Mutations in a nanobody designed against a Myxococcia activator domain protein

The target was a bacterial transcriptional activator domain-containing protein from Myxococcia, possibly represented here by a single domain.

Target sequence: MRTERVFDMWRRGEVTLAELRGITPAEMEAARAAAGKLMQAGALREAEEILAGLALYDPFQSATWRLLEDLYRRRGNLESARLFCDIGRAVA

The binder was a 113-residue nanobody, numbered sequentially along its chain.

Starting sequence: DVQLQASGGGSVQAGGSLRLSCVASQNVSSFYAIGWYRQVPGSQRERVALIVLGRIKYAGSVEGRFTISRDNAKNSIYLQMNNLKPEDSAVYYCRAELGRPYWGQGTQVTVSS

The site on the target combined nonpolar side chains (W10, P59, F60, W65, L83, I87, A90 and V91), a loop around G13, and the charged helical residues D86 and R89. The starting binder met it mainly through CDR2, with additional contacts from Y32 in CDR1, R47 in the framework and E97 in CDR3. All structures and mutational effects came from computational prediction, and none was measured.

Trial 1. With R55F/P101A, the binder was predicted to grip the target less well. In CDR2, R55 had hydrogen-bonded to the backbone of target W10 and V15. Phenylalanine still lay against target W10, P59 and F60 but could not form those bonds. In CDR3, A101 lost proline's marginal contact with target D86. Either mutation could have been responsible, and the starting design was retained.

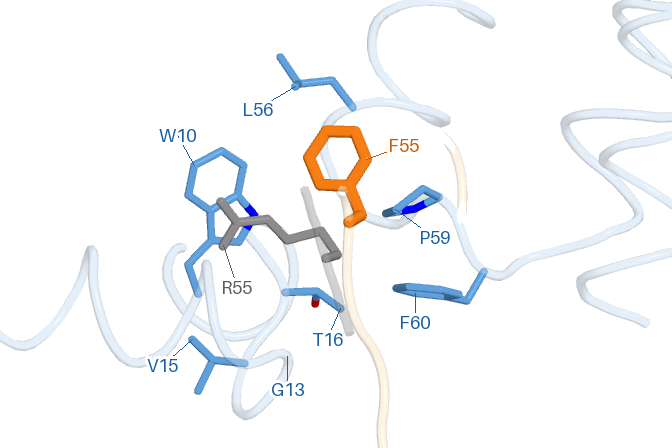
R55F near target W10, V15, P59 and F60, with the old side chain in gray, the new one in orange and target residues in blue. Throughout, dashed lines are the polar contacts of just the one model drawn; the text goes by what most predictions agree on, which may be fewer bonds.

Trial 2. The E97D/P101A mutant was classed as affinity-neutral in the prediction. The shorter D97 no longer rested on target D86, although the two negative charges stayed close, and position 101 still only grazed that residue. The pair was not kept.

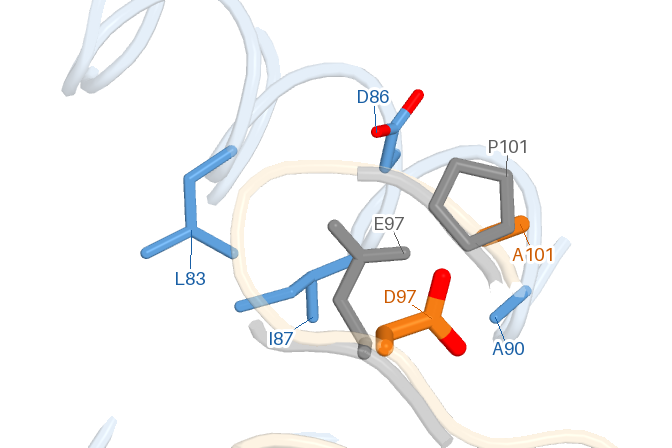
E97D/P101A beside target L83, D86, I87 and A90.

Trial 3. For V52I/L53V/K57F, the model predicted much looser binding. These CDR2 residues had together covered target P59, F60, W65 and V91. All three replacements were hydrophobic, so shape or the lost lysine charge may have mattered, but no reliable pose emerged to show which. The starting design stood.

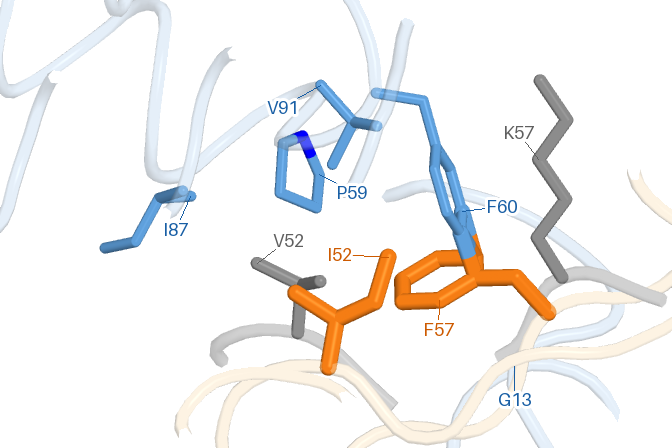
V52I and K57F near target P59, F60, I87 and V91.

Trial 4. With G54K/R55Y, the predicted grip on the target was about the same. K54 only skimmed target R11, R12 and G13. Y55 lost arginine's backbone hydrogen bonds while keeping its contacts with target W10, P59 and F60. New CDR3 contacts, including a bond from the G99 backbone to target D86, may have compensated. Neither mutation was retained.

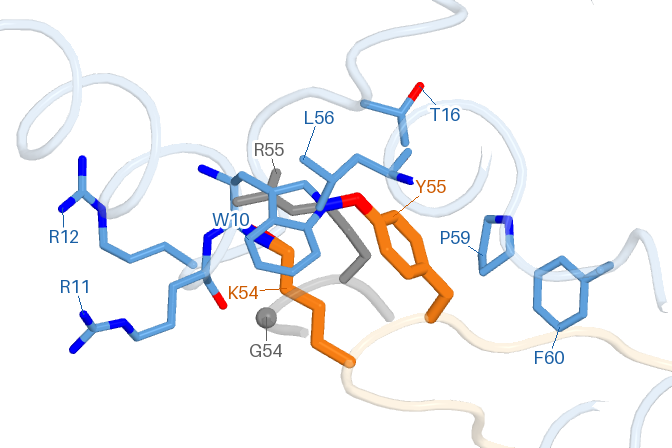
G54K/R55Y near target W10, R11, R12, P59 and F60.

Trial 5. The L50V/I56D mutant was predicted to be strongly affinity-reducing and was discarded. In CDR2, L50 had lain against target A90 and V91, and I56 against target G13, with which it shared a backbone hydrogen bond. Shortening one nonpolar side chain and charging the other may have loosened both contacts, although the complex could not be modelled with confidence.

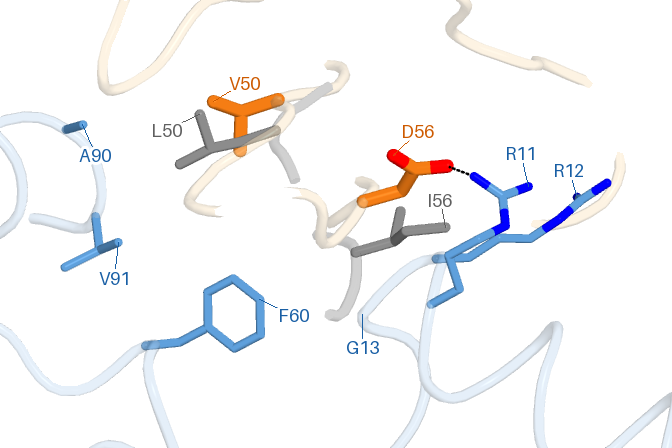
L50V/I56D near target G13, F60, A90 and V91.

Trial 6. For Y32R/L50P, looser binding was predicted. R32 formed a salt bridge with target D86 and kept tyrosine's contact with target L83, but lost that with I87. P50 touched target F60 instead of A90 and V91, and binder R47 lost its bond to the target A90 backbone. The salt bridge apparently did not offset these losses, and the starting design remained.

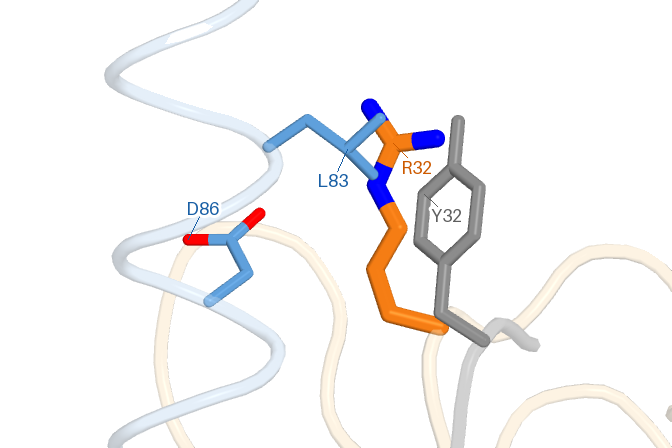
Y32R beside target L83 and D86, with the old binder laid onto the new pose.

Trial 7. With E97N/G99I, the binder was predicted to grip the target far less well, and the pair was dropped. Asparagine removed a negative charge near target D86, while isoleucine added bulk where glycine had brushed target R82, L83 and D86. Crowding or reduced loop flexibility was plausible, but there was no dependable pose to confirm either.

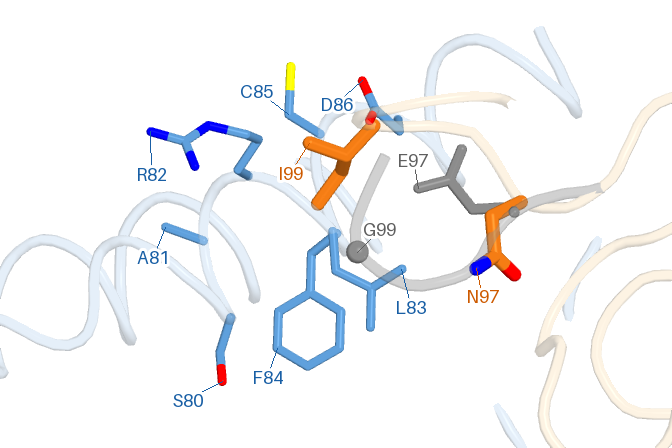
E97N/G99I near target R82, L83 and D86, with the variant laid onto the earlier design's pose.

Trial 8. The A33P/E97D/R100G mutant was classed as affinity-enhancing in the prediction. In CDR1, P33 settled against target I87 and A90, where alanine had made no stable contact, and nearby F31 gained contacts with target L83, F84 and I87. D97 only grazed target D86 and A90, while the G100 backbone hydrogen-bonded to D86. A closer fit along this helix probably helped, though no mutation was isolated. All three entered the best design so far.

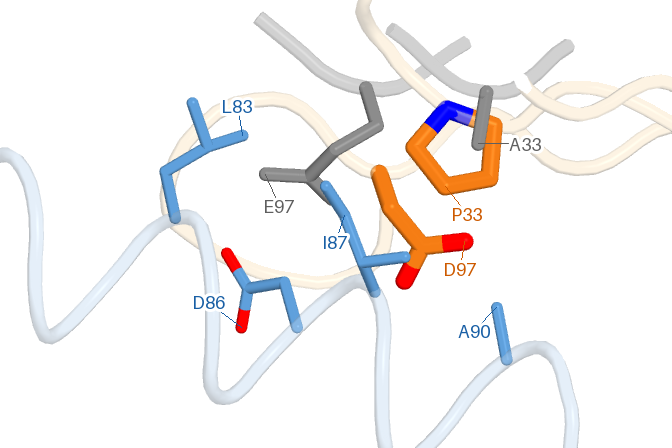
A33P and E97D beside target L83, D86, I87 and A90.

Trial 9. For F31I/L53R/L98Y, predicted binding was about as tight as in the best design so far. I31 kept target L83 but lost F84 and I87, and R53 exchanged target P59 and W65 for I87. Y98, like leucine, scarcely reached target D86. A new salt bridge from binder D97 to target R89 may have balanced the losses. The mutations were not kept.

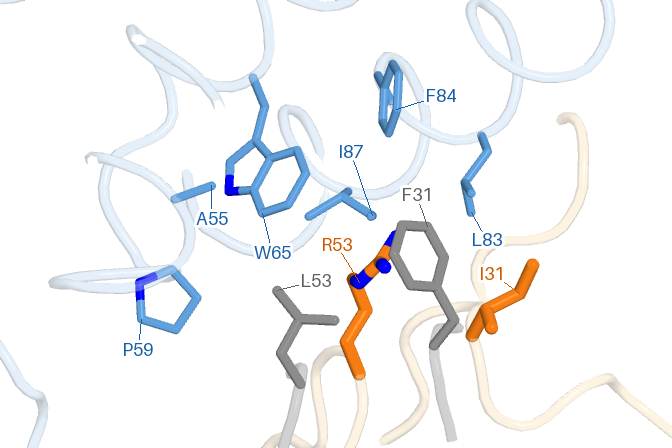
F31I and L53R near target P59, W65, L83, F84 and I87.

Trial 10. With R55H/P101A, the predicted grip weakened. Histidine retained target P59 and F60 but lost both the W10 contact and arginine's backbone bonds, and binder F31 withdrew from target F84 and I87. Position 101 remained marginal at target R89. Reduced nonpolar coverage may have contributed, and the trial 8 design stood.

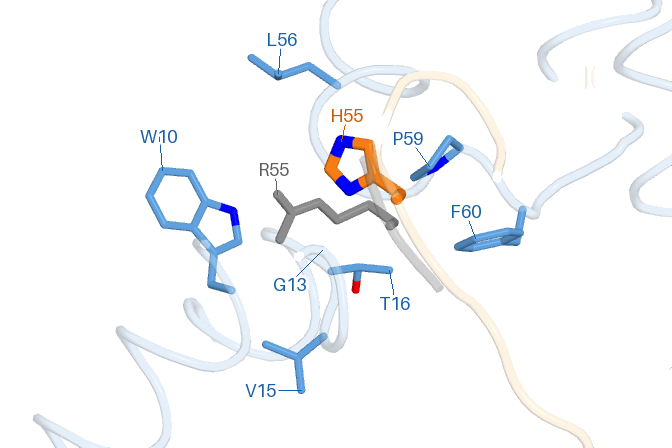
R55H near target W10, V15, P59 and F60.

Trial 11. The L53Y/R95G mutant was predicted to be strongly affinity-reducing and was set aside. Tyrosine was bulkier than the leucine that had fitted against target P59 and W65. Glycine removed a positive charge near target R89, but may also have destabilized the base of CDR3. Without a reliable pose, the cause remained unresolved.

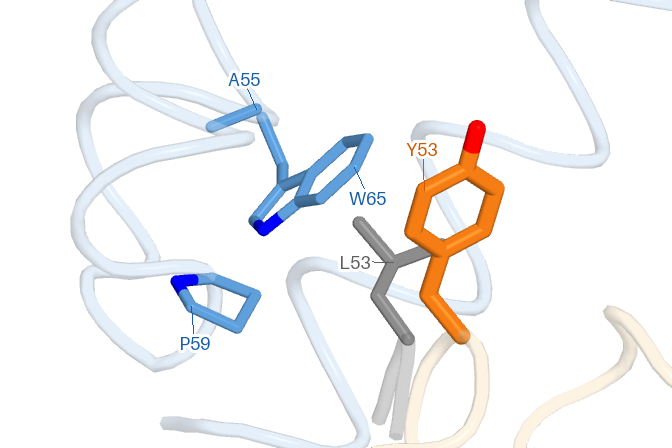
L53Y near target A55, P59 and W65.

Trial 12. For L53K/R55Y, the model predicted much looser binding, and the pair was discarded. K53 kept target W65 but lost P59. Y55 left target W10 for T16, and a bond to the target L56 backbone replaced arginine's two. Because arginine at 53 and tyrosine at 55 had each appeared in neutral variants, neither charge nor the ring alone readily explained the drop.

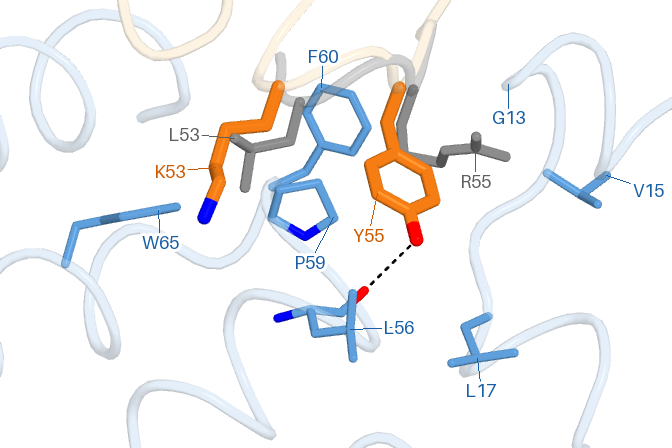
L53K/R55Y near target V15, L56, P59, F60 and W65.

Trial 13. With R55F/L98V, the binder was predicted to grip the target better. F55 covered target W10, P59 and F60 without arginine's hydrogen bonds, and V98 remained marginal at target D86. Binder P33, L50 and L53 gained contacts with target D86, F60 and I87, respectively, while F31 and V52 lost some of theirs. The contrast with trial 1 suggested that the effect of F55 depended on the surrounding sequence. Both mutations were carried forward.

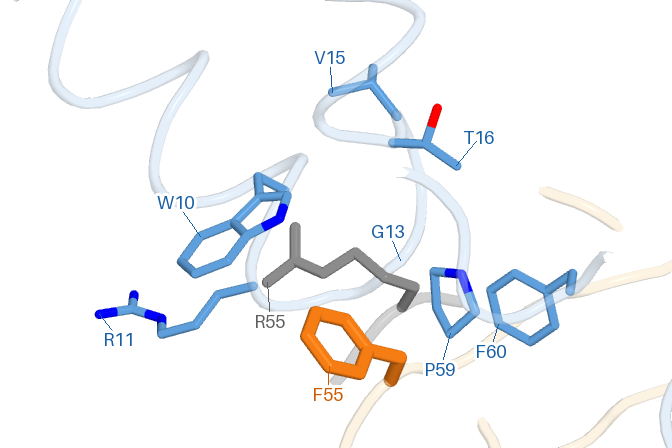
R55F near target W10, V15, P59 and F60.

Trial 14. The D97P/V98I mutant was classed as strongly affinity-reducing in the prediction. In the best design so far, D97 lay against target D86 and formed a salt bridge with target R89. Proline made neither contact and may have distorted CDR3, while I98 still only brushed D86. Binder L50 and L53 also lost contacts with the same helix. The pair was not retained.

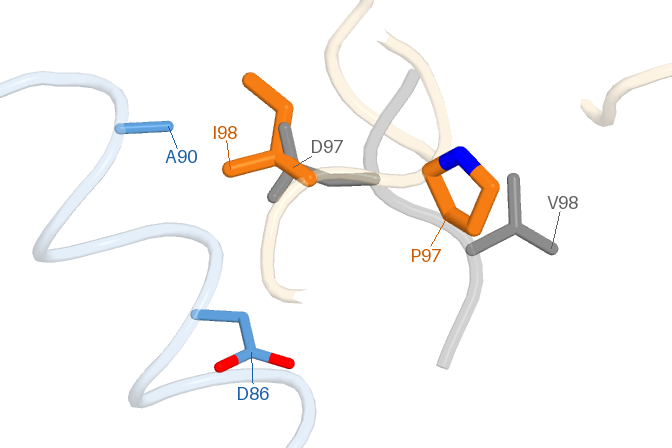
D97P/V98I near target D86 and A90, with the old binder laid onto the new pose.

Trial 15. For P33A/D97E, which restored two starting residues, much looser binding was predicted. Alanine only grazed target A90, whereas proline had covered D86, I87 and A90. The longer E97 lost the salt bridge to target R89 and sat close to the like-charged D86. This supported keeping P33 and D97 as a pair, without separating their contributions.

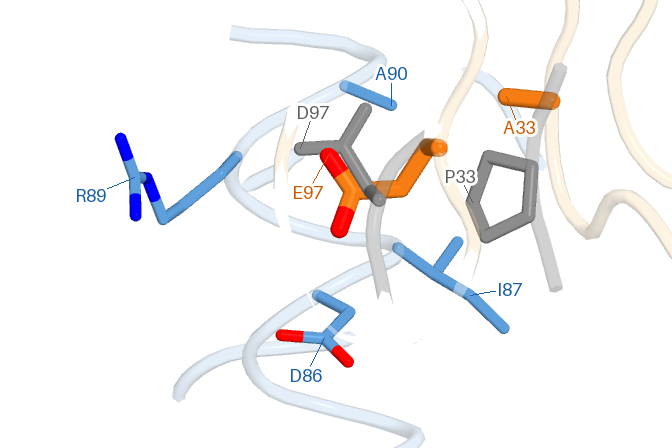
P33A/D97E beside target D86, I87, R89 and A90.

Trial 16. With Y32A/I34V, the predicted grip improved. Alanine gave up tyrosine's contact with target L83, and position 34 had no stable target contact before or after. The only addition was a close approach of the like charges on binder D97 and target D86, so the contacts did not explain the gain. Smaller side chains may have let CDR1 settle differently. Both mutations were kept.

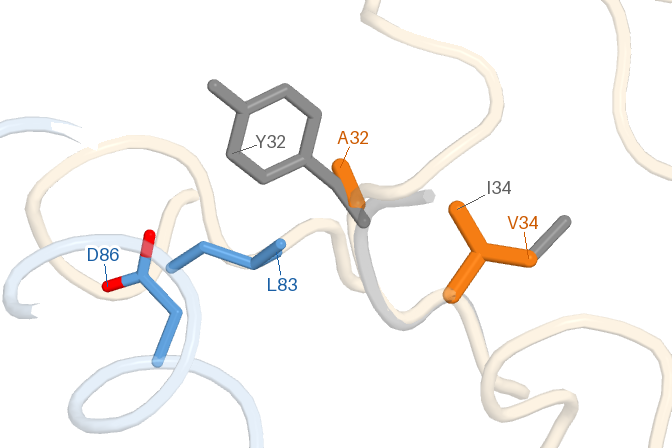
Y32A/I34V near target L83 and D86.

The best design overall was that of trial 16, carrying Y32A/A33P/I34V/R55F/E97D/L98V/R100G. Its interface was modelled with confidence, and its predicted binding was far better than at the start.

Final sequence: DVQLQASGGGSVQAGGSLRLSCVASQNVSSFAPVGWYRQVPGSQRERVALIVLGFIKYAGSVEGRFTISRDNAKNSIYLQMNNLKPEDSAVYYCRADVGGPYWGQGTQVTVSS

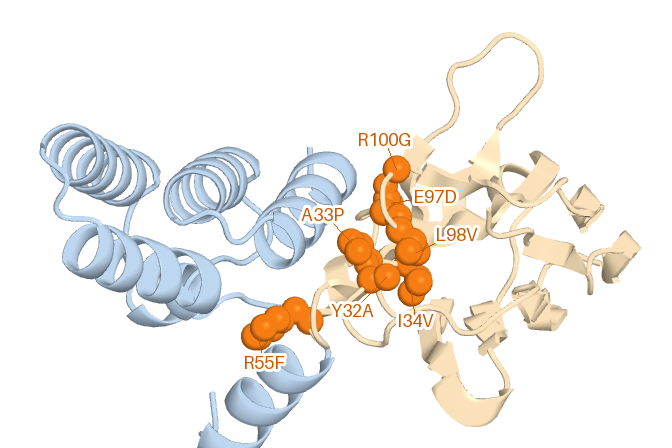
The final complex, with the target in pale blue, the binder in pale orange and side chains that differ from the start as orange spheres.

The predictions favored a largely nonpolar CDR2 surface, with binder L50, V52, L53 and F55 spread over target W10, P59, F60, W65, I87, A90 and V91. Binder K57 also lay against target F60, and framework R47 hydrogen-bonded to the backbone of target A90 and A92. Along the target helix from L83 to A90, they favored F31 and the compact ring of P33, with small residues at binder positions 32 and 34. In CDR3, they favored a short acid at 97 to pair with target R89, glycines at 99 and 100 whose backbones bonded to target D86, and P101 against R89.

The predictions disfavored variants that shortened L50, placed an acid at 56, added bulk at 99, put proline at 97 or reverted P33 and D97 together. Most variants that replaced L53 also fared poorly, and none carrying P101A improved. Because every trial combined mutations, these preferences applied to combinations and remained tentative for any single position.